A nanobody at the surface of a thioredoxin domain

A proline wedged between two aspartates gives this site its signature: a rigid, nonpolar ring with a negative charge on either side. It belongs to a thioredoxin domain-containing protein from Prevotellaceae, and the binder is a nanobody of 120 residues. All structures and binding outcomes here are computed predictions, and none comes from an experiment.

Target sequence: MAKSPYFDETEKERIGFKLKLARKNLPGTQATNISFMQEDGKPHQLSDYRGKKVILYFYDPDCENCHKISAWLDKQTIPAGFSLLRIVADNRLSTIYGLKAMPTIYLLDKENKVILKDCTPEQLMEALRGNENRK

Starting nanobody: EVQLVESGGGLVQPGGSLRLSCTTSTSIVIFVIMGWYRQAPGKQRELVASIALDGTTNYADSMKGRFTISRDNARNTVFLEMNNLTTEDTAVYYCNAIRNGWLGPLKEYWGQGTQVTVSS

Folding the sequences together gives this model.
Amino acid sequence: MAKSPYFDETEKERIGFKLKLARKNLPGTQATNISFMQEDGKPHQLSDYRGKKVILYFYDPDCENCHKISAWLDKQTIPAGFSLLRIVADNRLSTIYGLKAMPTIYLLDKENKVILKDCTPEQLMEALRGNENRK
Amino acid sequence: EVQLVESGGGLVQPGGSLRLSCTTSTSIVIFVIMGWYRQAPGKQRELVASIALDGTTNYADSMKGRFTISRDNARNTVFLEMNNLTTEDTAVYYCNAIRNGWLGPLKEYWGQGTQVTVSS
């Protein structure tokens, strides 16, 4: 047998936490506030970014698909009404935001309400292009 | 992938000083703790100093007062300033970094090491 009964119990608990938190941060709801470090080396809170729409880009620096998406993001022009936050995922953030795969992208409005949860790069780009024309 | 690269090692006379640098391929703010370890010939690798994300430092007892660990987040670098060196400080010095993985377990990274030799 490759796994013990202890391992199976731990997996059940991990899945249970993810299901609970997946019911939070749904589109139309207030995104859970989180603390994280940014590239400036200073601690930030998500709540500090109210006033602009926010792209939350969760990634793992050892993930090959994350390298590809990060390189793609580096080539995009982010409109002035948006903040792009690149956040290295850990198990705490995985639980809070229900991170099922890497990378994971959220789009939030100016008040940190969720517009898009688990969106694709294509969905993100459509939202960025159409943003000024929405009422 | 995460890479740690040490530099600043070399040959120094007893009583001398060296500054080691460890530069990462990613921002160092992703690591909950970084540190320096050393291994002399025939001995086990031992902690020299560590620094947590919040700036909290820890030193092995024999290094207190002589060595200073610090970090520069803007340059993605952790430093070890070594003063009043003795021949007993001769070792390969390794940079170490630890972060939380997104699926649970801690991830640990090591550099290749830089040689410090203290000789008359």

Residues are numbered sequentially along each chain, without an antibody numbering scheme. Mutations are always in the binder, and each variant is built on and compared with the running best, initially the starting nanobody.

The first variant is T26V/R99L/L103E/G104Y, with position 26 in the binder's CDR1 loop and the rest in CDR3. The starting design has no reliable placement on the target, so the old residues have no known partners. Once these mutations are introduced, the predicted interaction weakens. The variant is no easier to place, leaving no contacts to explain the loss.

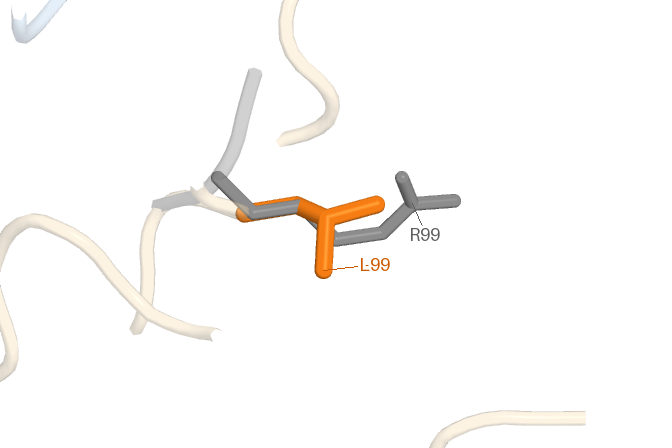
R99L, with the old binder laid onto the new pose, in a scheme of gray for old side chains, orange for new and blue for target residues, none of which is close enough to draw here. Here and below, any dashes link polar atoms that lie close in one sampled model; some don't hold up in repeat predictions, and the text doesn't count them.

L53S exchanges a CDR2 leucine, likewise without known partners, for a small polar residue. Through this change the predicted affinity falls. The binding geometry remains uncertain and offers no explanation.

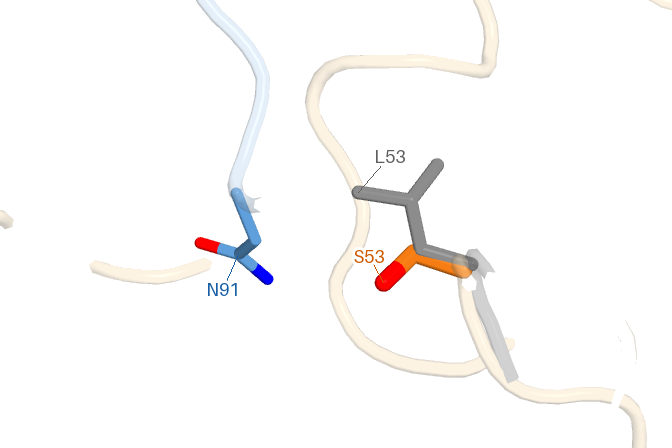
L53S near target Asn91, with the old binder laid onto the new pose.

T26Y puts an aromatic ring in place of the CDR1 threonine, whose contacts are also undefined. All told, this variant is predicted to bind more strongly, and it becomes the running best. The binder now settles into a definite pose, with Tyr26 against target Tyr59 and Pro61. Their rings plausibly give it a nonpolar foothold.

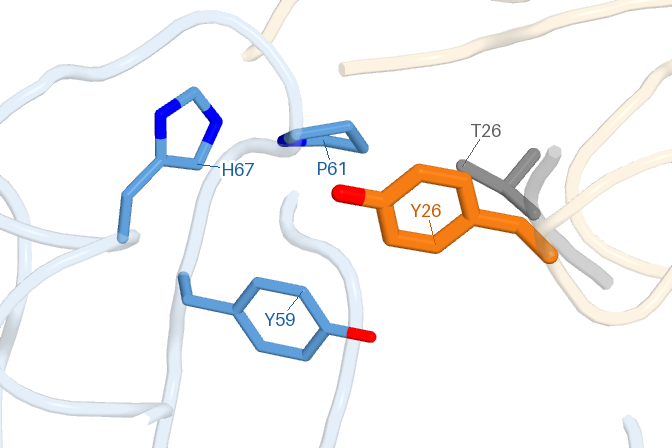
T26Y with target Tyr59, Pro61 and His67.

R99I alters a CDR3 arginine that, in this pose, forms salt bridges with target Asp60 and Asp62 and lies against Pro61. Our model suggests that the mutation severely hinders recognition. No dependable pose survives. Arginine offers a hydrocarbon stem to the proline and a positive tip to the aspartates, and isoleucine presumably fails for lack of that reach and charge.

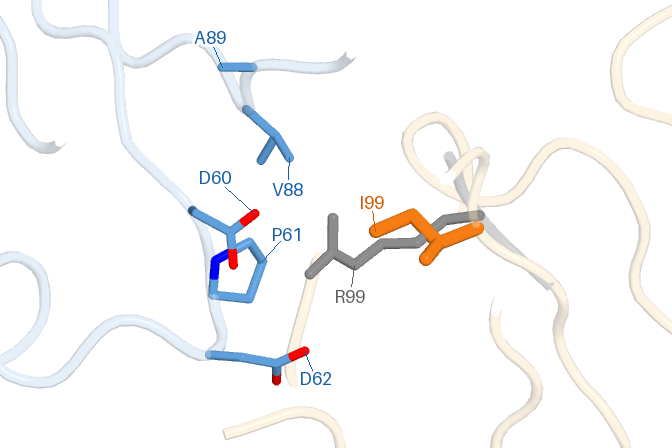
R99I laid onto the earlier pose, near target Asp60, Pro61 and Asp62.

V29A/L53V/R99V/L103I changes the same arginine, along with Val29, which touches target Met37, and two leucines without lasting target contacts. Carrying these mutations, the binder is predicted to bind far worse than the running best. It cannot be placed reliably. Losing the arginine is a likely cause, given R99I, though the other changes may contribute.

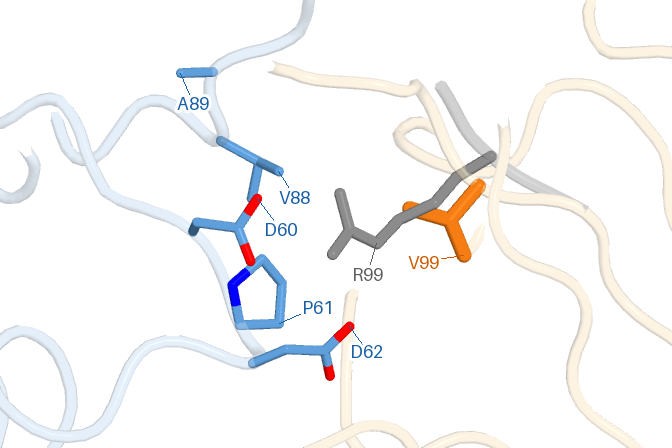
R99V laid onto the earlier pose, near target Asp60, Pro61 and Asp62.

Y26T/I28S/I33T/G101K removes the tyrosine resting on target Tyr59 and Pro61. It also replaces two CDR1 isoleucines that make no regular contact, and a CDR3 glycine whose backbone hydrogen-bonds to that of target Asn91. Once these mutations are introduced, the modelled interaction strengthens, and they are carried forward.

The pose shifts, and CDR1 gathers around target Glu39. Thr26 hydrogen-bonds to it, Ser27 engages it through its backbone, and Ser28 bonds to both its side chain and its main chain. Binder Val29 moves from target Met37 to Val88, while Ile30 leaves Val88 and Lys107 loses a salt bridge to target Asp62. Lys101 keeps the backbone link, and Thr33 stays out of contact. Small hydroxyl groups suit a carboxylate, which may explain the gain, but no single mutation can be credited.

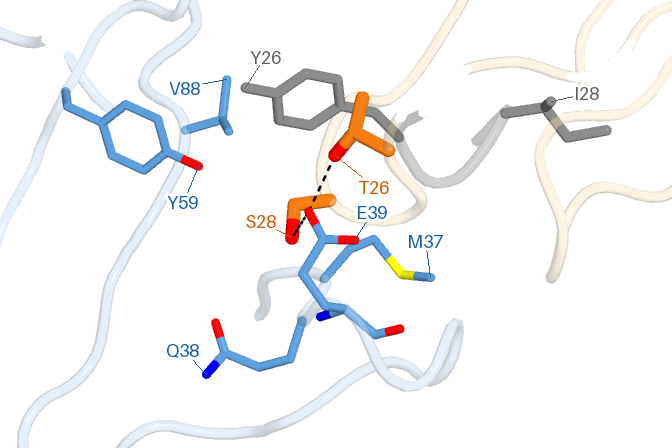
I28S and Y26T near target Gln38, Glu39 and Tyr59, with the old binder laid onto the new pose.

N100L replaces a CDR3 asparagine that leans on target Asn91. With this mutation the predicted affinity falls steeply. The pose becomes uncertain, perhaps because a nonpolar side chain of similar size is a poor match for this polar stretch of the target.

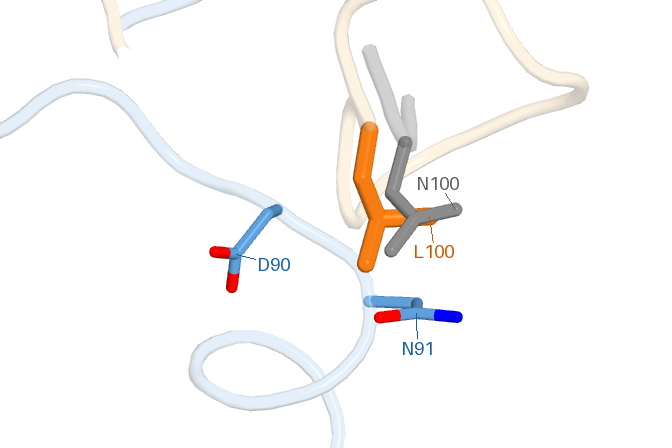
N100L laid onto the earlier pose, near target Asp90 and Asn91.

T26N/S28K/N100D/Y109H changes Thr26 and Ser28, both bonded to target Glu39, and Asn100 beside target Asn91. It also replaces CDR3's Tyr109, which touches and hydrogen-bonds to target Asp62. All told, the variant is expected to bind far more weakly. It has no trustworthy pose, and with several parts of the interface disturbed together, the blame cannot be apportioned.

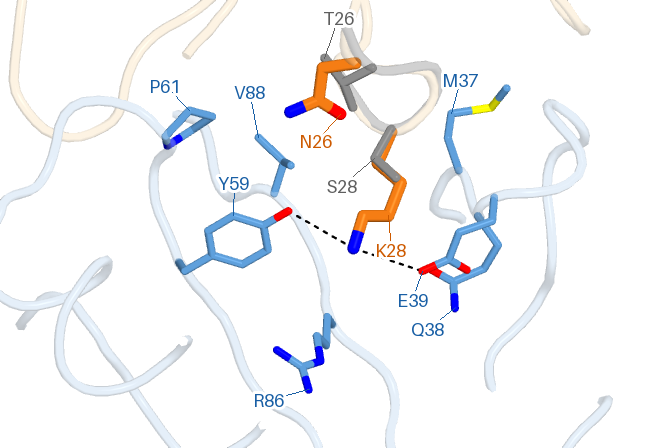
S28K and T26N with target Gln38, Glu39, Tyr59 and Pro61.

L106P acts on a CDR3 leucine that has no persistent contact with the target. Our model suggests that it enhances recognition, and it joins the running best. Pro106 also stays clear of the target, so contacts do not explain the gain. Proline restricts the backbone and may help hold the loop in its binding shape.

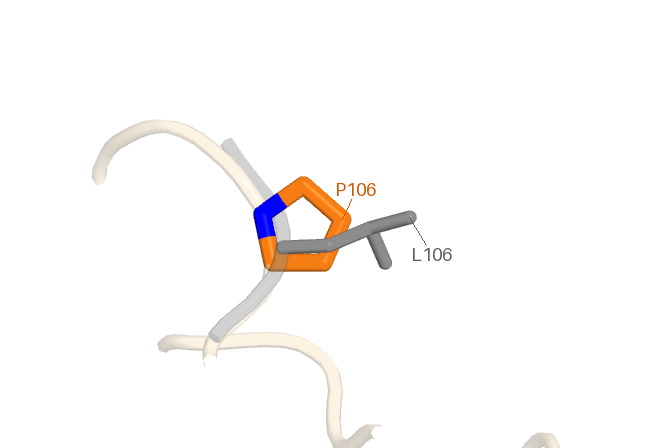
L106P, with no target residue close enough to draw.

S27Y/R99Q/W102D/K107Y alters Ser27 at target Glu39, Arg99 at the aspartate pair, and Lys107, which only grazes target Asp62. It also removes CDR3's Trp102, which nestles among target Asp60, Ala89, Asp90, Leu99, Lys100, Ala101 and Met102, with a backbone hydrogen bond to Ser94. Carrying this set, the binder is predicted to bind far worse than the running best. The pose is lost. Neutralizing the arginine and putting a small acid into a partly nonpolar niche edged by aspartates are both plausible causes.

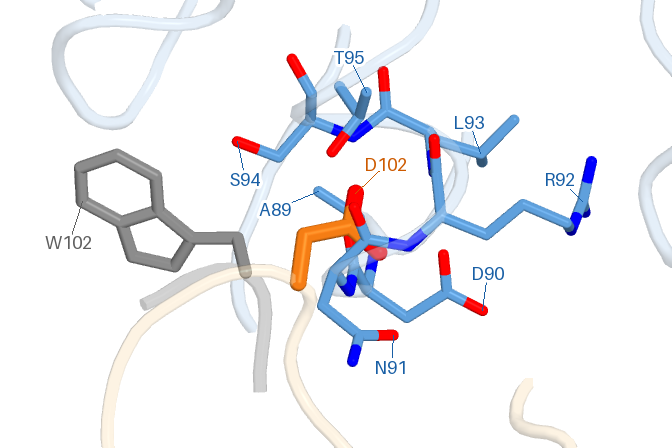
W102D laid onto the earlier pose, near target Ala89, Asp90, Asn91 and Ser94.

T26W trades the threonine bonded to target Glu39 for the largest aromatic residue. Once it is introduced, the predicted interaction weakens sharply. Trp26 reaches target Tyr59 and Pro61, as tyrosine did, but gives up the bond to Glu39. Ser27 and Ser28 lose part of their hold on the glutamate too, although Ser27 gains a bond to its backbone. A ring here seems useful while the loop lacks a polar anchor, and costly when it disturbs one.

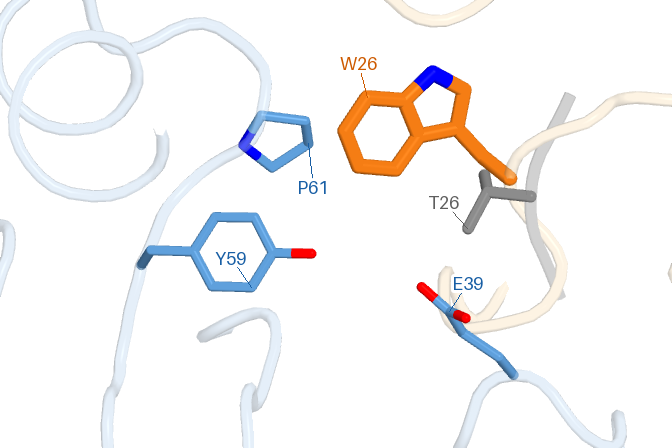
T26W with target Glu39, Tyr59 and Pro61.

S27P replaces the serine that touches target Glu39 and hydrogen-bonds to it through the backbone. Through this mutation the computed affinity drops a long way. Pro27 still touches the glutamate, but the pose shifts and Thr26 and Ser28 lose hydrogen bonds to it. New contacts, from binder Glu1, Val29 and Ile30 to target His67, Met37 and Val88 respectively, do not compensate. Proline has no backbone NH to donate, which probably unravels the network.

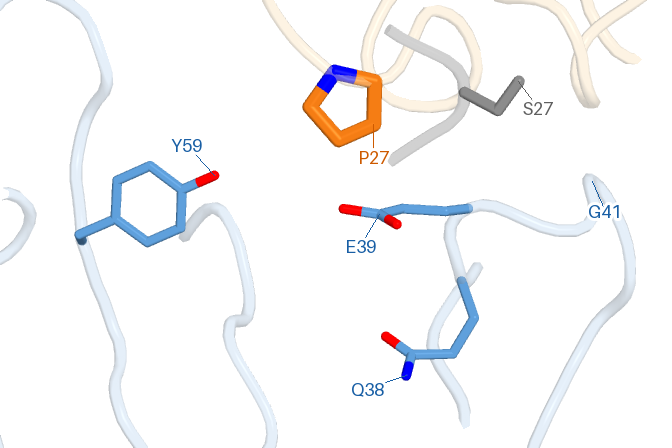
S27P with target Gln38, Glu39, Gly41 and Tyr59.

S28Y enlarges a serine that sits against target Gln38 and Glu39 and bonds to the glutamate through both side chain and backbone. All told, this variant is predicted to bind more weakly. Tyr28 touches the same residues and keeps a hydrogen bond to Glu39, but the bonds involving either backbone disappear, as do those from Thr26 and Ser27. The longer side chain likely prevents the loop from closing around the glutamate.

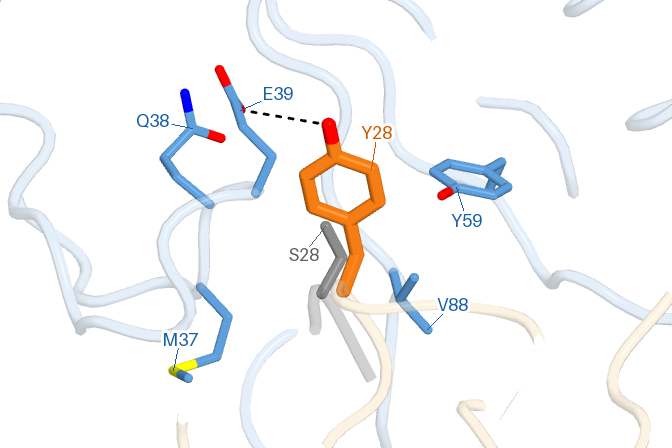
S28Y with target Met37, Gln38, Glu39 and Val88.

S27R gives a long, positive side chain to the position whose backbone bonds to target Glu39. Our model suggests that it improves recognition, and it is retained. Arg27 preserves that bond and extends the contact from Glu39 to target Gly41. The added surface may help, as may positive charge near Glu39 and Asp40, although no salt bridge is modelled.

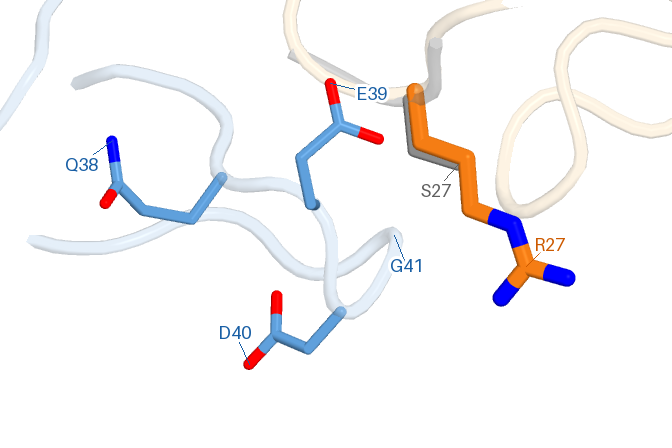
S27R with target Gln38, Glu39, Asp40 and Gly41.

N100L returns, now alongside Pro106 and Arg27, again replacing the asparagine that rests on target Asn91. Carrying it, the binder is expected to bind worse than the running best. This time the pose holds and binder Trp102 gains a hydrogen bond to target Asp60, but Leu100 merely brushes Asp90 and Asn91. The penalty is milder than before, yet both results suggest that asparagine fits this polar surface better.

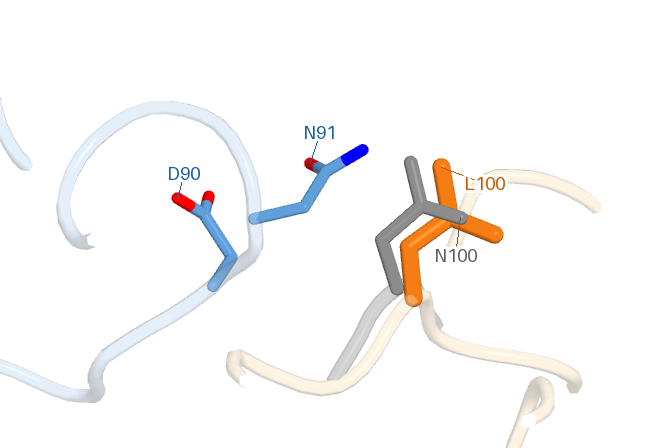
N100L with target Asp90 and Asn91.

V29F/V32P/K101G/W102F changes Val29 at target Val88, Lys101 at target Asn91, Trp102 in its niche, and CDR1's Val32, which has no regular partner. Once these mutations are introduced, the modelled interaction weakens greatly. Phe29 and Gly101 keep their partners, and Pro32 finds none. Phe102 occupies the niche but loses the contact with target Asp60 and the bond to Ser94. Binder Leu53, Asn100 and Leu103 gain contacts, while Thr26 and Arg27 lose their bonds to Glu39. Either the smaller ring or the disturbed CDR1 could be responsible.

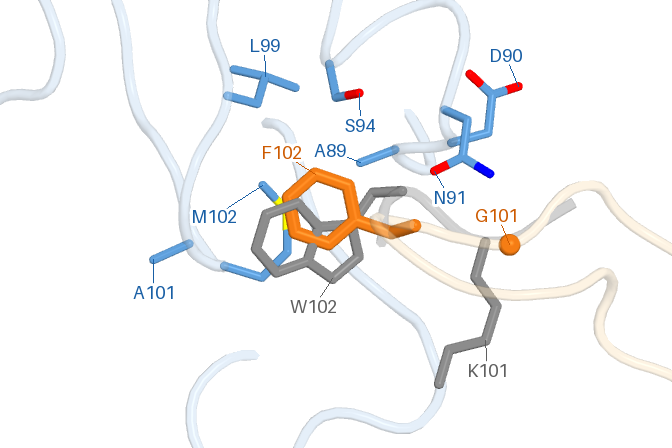
W102F and K101G with target Ala89, Asn91, Ser94, Leu99 and Met102.

Y109R replaces the tyrosine that lies against target Asp62 and hydrogen-bonds to it. With this change the predicted affinity falls heavily. Arg109 does form a salt bridge with Asp62, but the close packing there is gone, and binder Ser28 and Asn100 lose touch with target Gln38 and Asn91. Since Arg99 already pairs with this aspartate, another cation may be worth less than the ring.

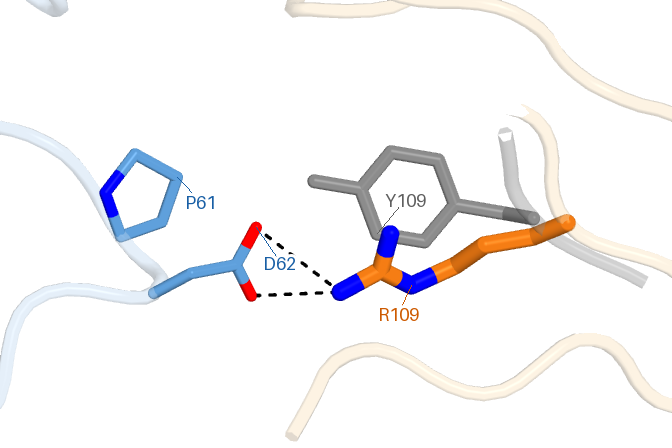
Y109R with target Pro61 and Asp62.

The best design overall is the S27R variant, which differs from the start by S27R/I28S/I33T/G101K/L106P. It is predicted to bind far better than the starting nanobody, with a confidently modelled interface.

Final nanobody: EVQLVESGGGLVQPGGSLRLSCTTSTRSVIFVTMGWYRQAPGKQRELVASIALDGTTNYADSMKGRFTISRDNARNTVFLEMNNLTTEDTAVYYCNAIRNKWLGPPKEYWGQGTQVTVSS

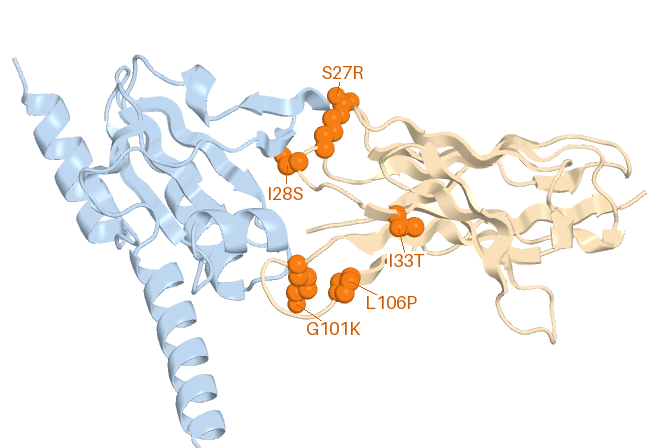
The final complex, with the target pale blue, the binder pale orange and side chains that differ from the start as orange spheres.

The predictions favor a binder that engages the target's Asp60, Pro61 and Asp62 with arginine at position 99 and tyrosine at 109, while framework Val2 also touches the proline. At target Glu39 they favor small hydroxyl residues at 26 and 28, flanking a residue at 27 that can donate a backbone hydrogen bond, with arginine preferred to serine. Binder Val29 and Ile30 supply nonpolar cover for target Val88 and Met37.

Along CDR3, the favored arrangement is asparagine at 100, a backbone link from 101 to target Asn91, and proline at 106, away from the target. Tryptophan at 102 fills the niche around target Ala89 and Leu99 to Met102, though it is never changed alone. The predictions argue against nonpolar replacements at 99 or 100, proline at 27, arginine at 109, and bulky rings at 26 or 28 once the hydrogen bonds around Glu39 are in place.